User: The target is a DUF6457 domain-containing protein from Corynebacterium: MSDKKNTDAEITSAHAWLEAVSAEFDADPQFIRSLTRELLDLTKHVAHGPSRPAAPLTAFLVGVAAGKKLSGEESTEEAATATREKIDAVEALLTRYQGGAHRTNEEQNS

The starting binder is a nanobody, numbered sequentially along its chain: QVQLQESGGGLVQPGGSLRLSCAASGRISDSALMSWFRQAPGKEREFVAVAIRRTGRIFYADSVQGRFTVSRDDAKNTVYLQMNSLKPEDTAVYYCAIYAKDDDGDWPQYWGQGTQVTVSS

Where does it sit?

Expert: Mainly on two helical stretches of the target, Arg37 to His48 and Arg84 to Gly99, plus loop residues Gly100 and Ala101. The binder's CDR2 lies around the target's Asp88, its CDR3 near His45, and its framework against Thr95 to Ala101. All structures and binding changes here are computed, with none confirmed by measurement. Each step is compared with the baseline, the best design so far.

User: Tell me whether T55S+Y99N+Q109L gains or loses affinity for the target.

Expert: It gains predicted affinity and becomes the baseline. In CDR2, Ser55 keeps threonine's hydrogen bond to the target's Asp88. In CDR3, Tyr99 rests on the target's His45 and hydrogen-bonds to Gln98, whereas the smaller Asn99 hydrogen-bonds to His45. Leu109 packs against Gln98, which Gln109 only grazes. The swaps arrive together, so none can claim the gain.

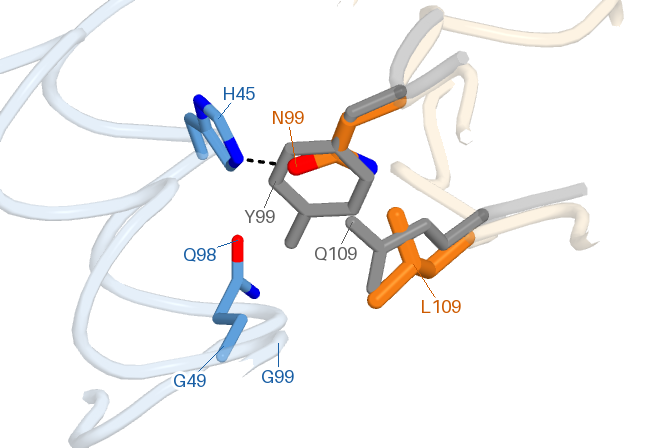
Y99N and Q109L near the target's His45, Gln98 and Gly99, with old side chains gray, new ones orange and target residues blue. In every panel, a dashed line is a polar contact in that particular model; a bond that most other predictions lack is treated as absent in the text.

User: Predict the consequence of G105K+L109I for target engagement.

Expert: Weaker engagement is predicted. In CDR3, Gly105 skims the target's Lys44 and His48, while lysine finds no lasting contact. Ile109 loses leucine's packing on Gln98 and only brushes Gly99, perhaps because it branches closer to the backbone.

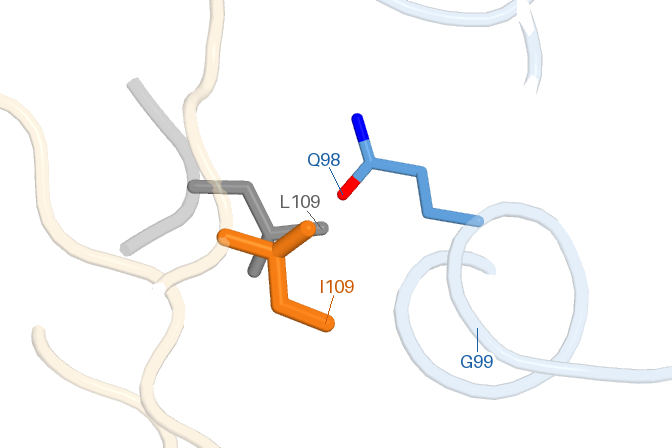
L109I beside the target's Gln98 and Gly99.

User: What does S35Y+R57T do to affinity?

Expert: It lowers predicted affinity sharply, and no reliable complex emerges. In the baseline, CDR2's Arg57 lies against the target's Glu85 and Asp88, forming a salt bridge with the latter that short, neutral threonine cannot make. Tyrosine also adds bulk where CDR1's Ser35 just reaches the target's Thr95. Either could be responsible.

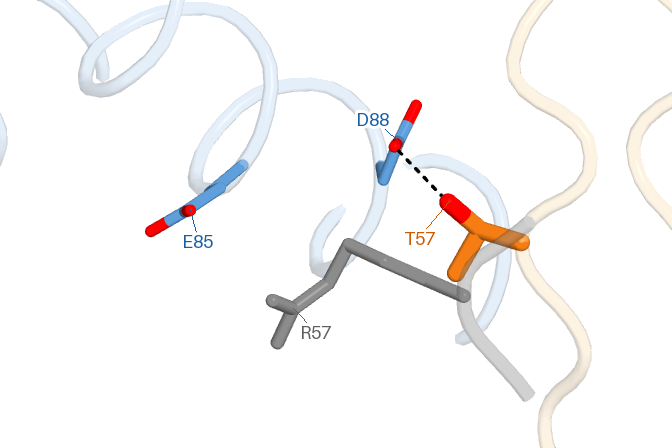
R57T with the target's Glu85 and Asp88.

User: Would K101D+D106N help or hurt the interaction?

Expert: It is predicted to help, and both CDR3 swaps join the baseline. Lys101 forms a salt bridge with the target's Asp41; Asp101 instead pairs with Lys44 and hydrogen-bonds to His45. Asn106 keeps aspartate's hydrogen bond to the target's His48 without the charge. This patch offers both charges, and the new pairing may fit it better, though neither swap is tested alone.

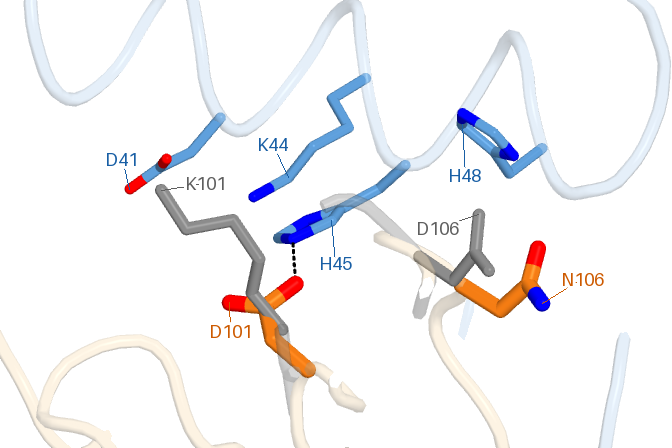
K101D and D106N facing the target's Asp41, Lys44, His45 and His48.

User: Does F59E+P108F gain or lose affinity?

Expert: It loses a great deal, by prediction. CDR2's Phe59 covers the target's Asp88, Ala89 and Ala92. Glutamate keeps only Ala92 and adds a salt bridge to Arg96, while the binder's Arg57 loses its bridge to Asp88 and Asp101 its bond to His45. In CDR3, Pro108 grazes the target's Gln98, and phenylalanine makes no steady contact. The new charge pair apparently cannot cover these losses.

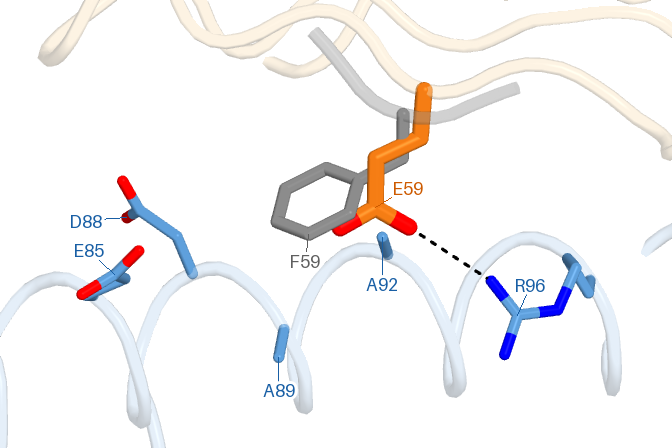
F59E among the target's Asp88, Ala89, Ala92 and Arg96.

User: Predict the consequence of S55D+F59G+L109I.

Expert: Much weaker engagement is expected, with no trustworthy pose to inspect. Aspartate would put a negative charge where the binder's Ser55 hydrogen-bonds to the target's acidic Asp88. Glycine removes the Phe59 ring, and isoleucine replaces the leucine resting on the target's Gln98. All three are plausible costs.

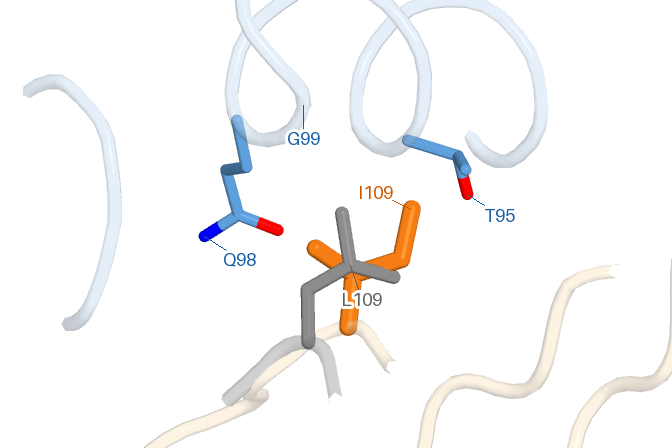
L109I near the target's Thr95, Gln98 and Gly99.

User: Tell me what S35D+F59N+G105Q does to affinity.

Expert: It lowers it steeply in the prediction, again without a dependable pose. Asparagine offers a small polar group where the binder's Phe59 covers two target alanines, which may be a poor trade. The binder's Ser35 and Gly105 only skim the target, so their contacts say little about their share.

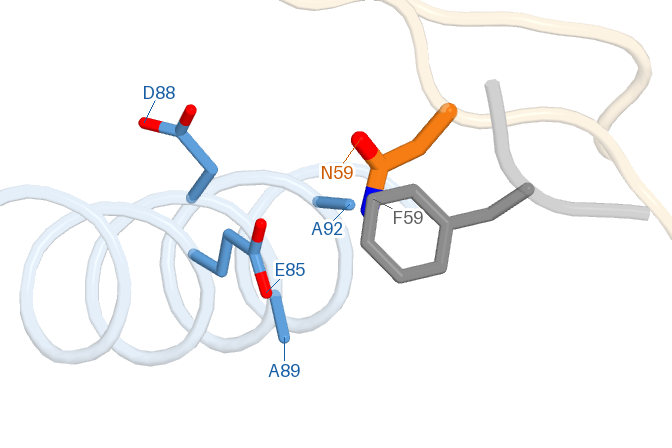
F59N beside the target's Glu85, Asp88, Ala89 and Ala92.

User: Would L33A help or hurt?

Expert: It helps in the prediction and is carried into the baseline. CDR1's Leu33 packs on the target's Glu91, whereas alanine merely grazes Thr95. The binder's Trp107, in CDR3, now reaches Glu91 instead. This swap stands alone, so the gain belongs to it, probably because a smaller side chain leaves room for the tryptophan.

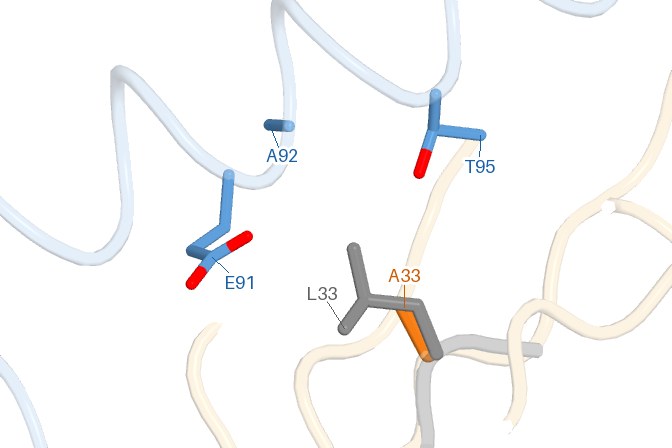
L33A near the target's Glu91, Ala92 and Thr95.

User: Tell me whether I52A+F59I gains or loses affinity.

Expert: It loses predicted affinity. CDR2's Ile52 spans the target's Asp88 and Glu91, but alanine reaches only Asp88. Ile59 holds Asp88 and Ala92 while missing Ala89. Nearby, the binder's Val50 and Arg54 lose packing, and Arg57 loses its bridge to Asp88. Both replacements are hydrophobic, so size and shape seem to matter too.

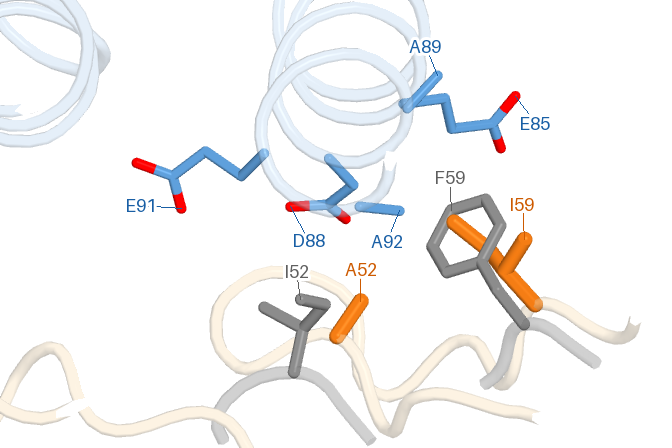
F59I and I52A against the target's Asp88, Ala89, Glu91 and Ala92.

User: What is the consequence of N99E+W107Y for engagement?

Expert: Probably far weaker engagement. In this baseline, the binder's Asn99 hydrogen-bonds to the target's Thr95 and Gln98. Glutamate keeps both bonds but brings a negative charge close to Glu91. The binder's Trp107 packs on His45, Glu91 and Leu94; tyrosine keeps His45 and picks up Lys44, losing the other two. Framework contacts with the target's Gly100 and Ala101 also disappear. Repulsion and the smaller ring may both contribute.

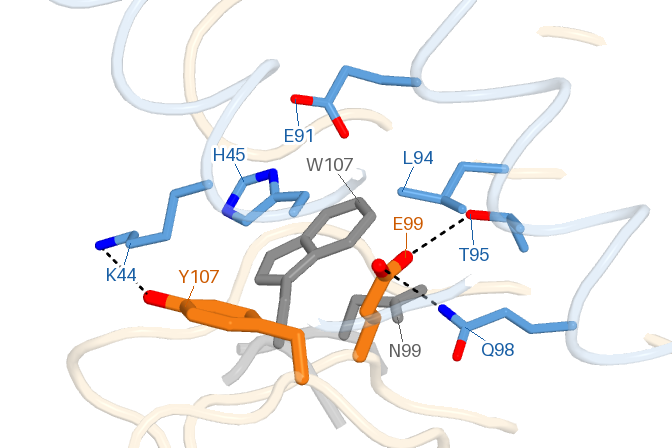
W107Y and N99E among the target's Lys44, His45, Glu91, Leu94, Thr95 and Gln98.

User: What does R54W+W107N do to affinity?

Expert: It lowers modelled affinity greatly. CDR2's Arg54 packs on the target's Arg37 and Glu38 and forms a salt bridge with Asp41. Tryptophan removes the like-charge pairing with Arg37 but retains only the Glu38 contact. The binder's Asn107 keeps His45 and the backbone hydrogen bond to Gln98, yet loses Glu91 and Leu94. The same framework contacts go too.

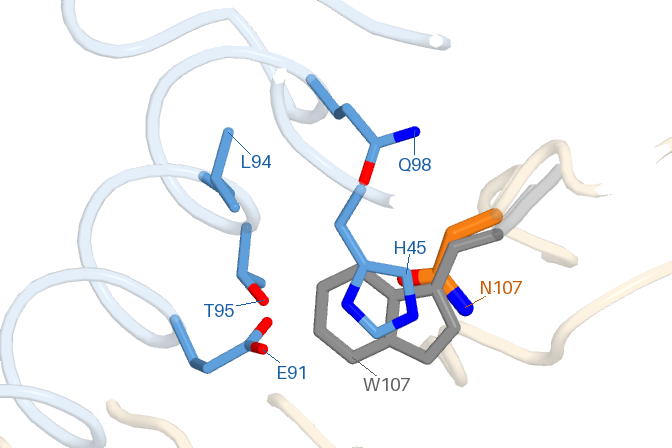
W107N with the target's His45, Glu91, Leu94 and Gln98.

User: Would S31Q+G105Y help or hurt?

Expert: It is predicted to hurt badly. CDR1's Ser31 only brushes the target, while glutamine packs on Asp41 and hydrogen-bonds to Lys44 and His45. Tyr105 adds packing on the target's His48. The binder's Asp101 loses its bond to His45 and Arg54 its contact with Glu38, but the contacts do not explain so large a drop.

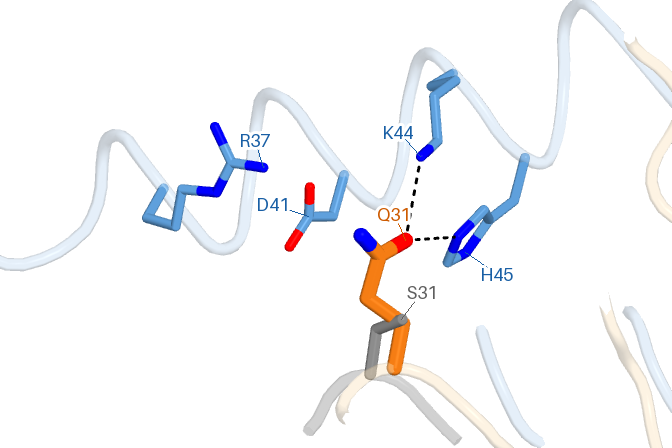
S31Q facing the target's Asp41, Lys44 and His45.

User: Does W107P gain or lose affinity?

Expert: It loses heavily in the prediction. Proline still touches the target's His45 and keeps the backbone bond to Gln98, but gives up Glu91 and Leu94. The binder's Asp30 loses a salt bridge to Arg37, and framework residues Phe37 and Arg45 let go of Gly100 and Ala101. All three replacements of Trp107 lose those framework contacts, suggesting that its broad ring, spanning both helical stretches, helps seat the whole binder.

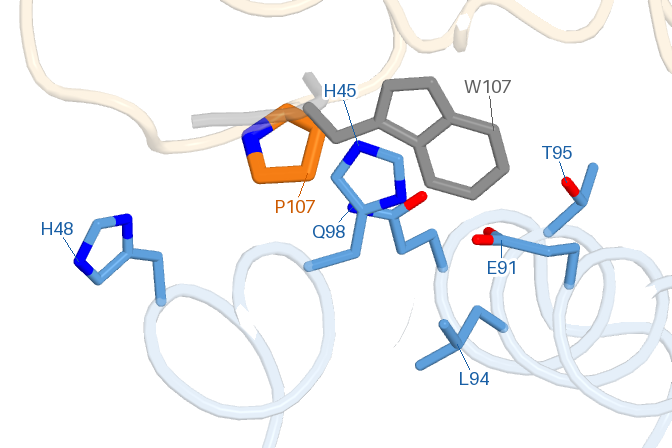
W107P near the target's His45, Glu91, Leu94 and Gln98.

User: Predict the consequence of A33V+I52S+L109V.

Expert: Probably much weaker engagement. Val33 packs on the target's Thr95, but the binder's Asn99 loses its bond there, and Trp107 loses Glu91 and its backbone bond to Gln98. That fits a need for space at position 33. However, Ser52 also gives up isoleucine's packing, just grazing Asp88, and Val109 has no stable contact, so the cause is unresolved.

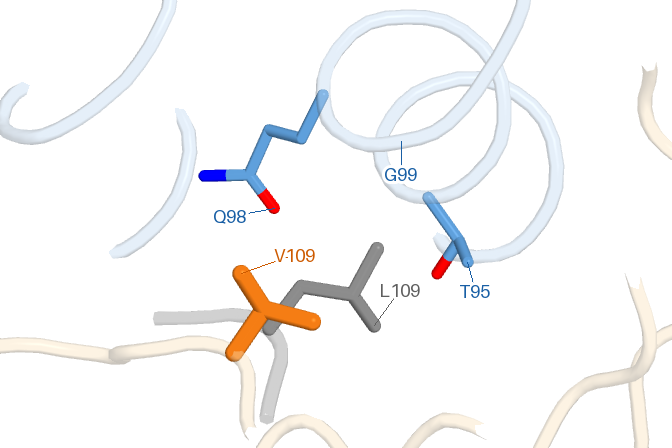
L109V beside the target's Thr95, Gln98 and Gly99.

User: Tell me what I52Y+L109F does to affinity.

Expert: It lowers predicted affinity sharply, leaving no credible pose. Aromatic rings replace the binder's Ile52, which rests on the target's Asp88 and Glu91, and Leu109, which rests on Gln98. Smaller replacements also appear in losing steps at both positions, so a particular shape may be needed.

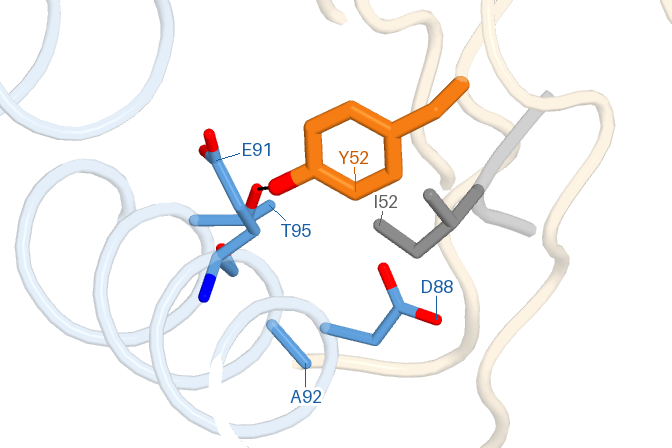
I52Y near the target's Asp88, Glu91, Ala92 and Thr95.

User: Would S55E+N99V help or hurt?

Expert: It is expected to hurt greatly, and the placement becomes too uncertain to read. Like the earlier aspartate, the binder's Glu55 would bring negative charge toward the target's Asp88. Valine's side chain cannot make Asn99's hydrogen bonds to the target's Thr95 and Gln98. Either change could matter.

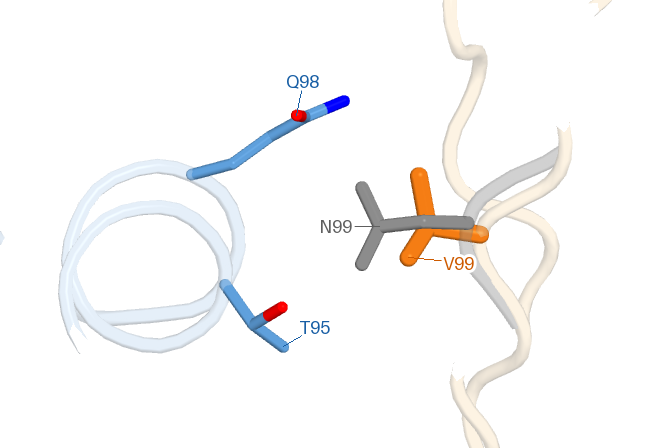
N99V with the target's Thr95 and Gln98.

User: Tell me whether F59Q gains or loses affinity.

Expert: It loses predicted affinity. Glutamine keeps the target's Ala92 and gains a hydrogen bond to Arg96, but leaves Asp88 and Ala89. The binder's Arg57 loses its packing on Glu85 and its bridge to Asp88, and Arg54 loses Arg37. This lone swap suggests that Phe59 both covers the helix and supports its neighbors, consistent with the other replacements there.

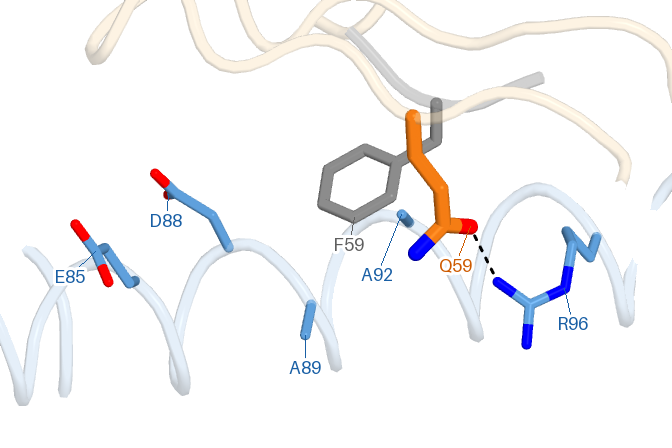
F59Q among the target's Glu85, Asp88, Ala89, Ala92 and Arg96.

User: Which design comes out best overall?

Expert: The one carrying L33A+T55S+Y99N+K101D+D106N+Q109L. It is predicted to bind far better than the start, with moderate confidence in the modelled interface. Its sequence is: QVQLQESGGGLVQPGGSLRLSCAASGRISDSAAMSWFRQAPGKEREFVAVAIRRSGRIFYADSVQGRFTVSRDDAKNTVYLQMNSLKPEDTAVYYCAINADDDDGNWPLYWGQGTQVTVSS

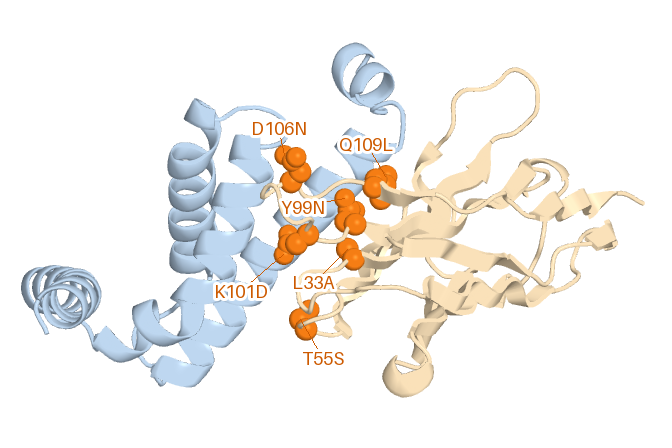
The final complex, with the target pale blue, the binder pale orange and side chains that differ from the start shown as orange spheres.

User: What does this target want from a binder?

Expert: The predictions most clearly favor three binder features, each supported by a single swap: tryptophan at 107 spanning the target's His45, Glu91 and Leu94; a small residue at 33, apparently making room for it; and phenylalanine at 59 over Asp88, Ala89 and Ala92.

Combined swaps give softer evidence. In CDR2, they favor Ile52 for packing, a small neutral hydrogen-bonding residue at 55, and Arg54 and Arg57 facing the target's Asp41, Glu85 and Asp88. In CDR3, they favor Asn99 bonding to the target's Thr95 and Gln98, Asp101 pairing with Lys44, and Leu109 resting on Gln98. The binder's framework contacts with Thr95 to Ala101 complete the interface, though those residues are never varied.

The predictions argue against acidic side chains near the target's Asp88 or Glu91, and against replacing either key ring. More tentatively, they disfavor enlarging the binder's Ser31, Ser35 or Gly105, and accepting new contacts at the cost of established ones.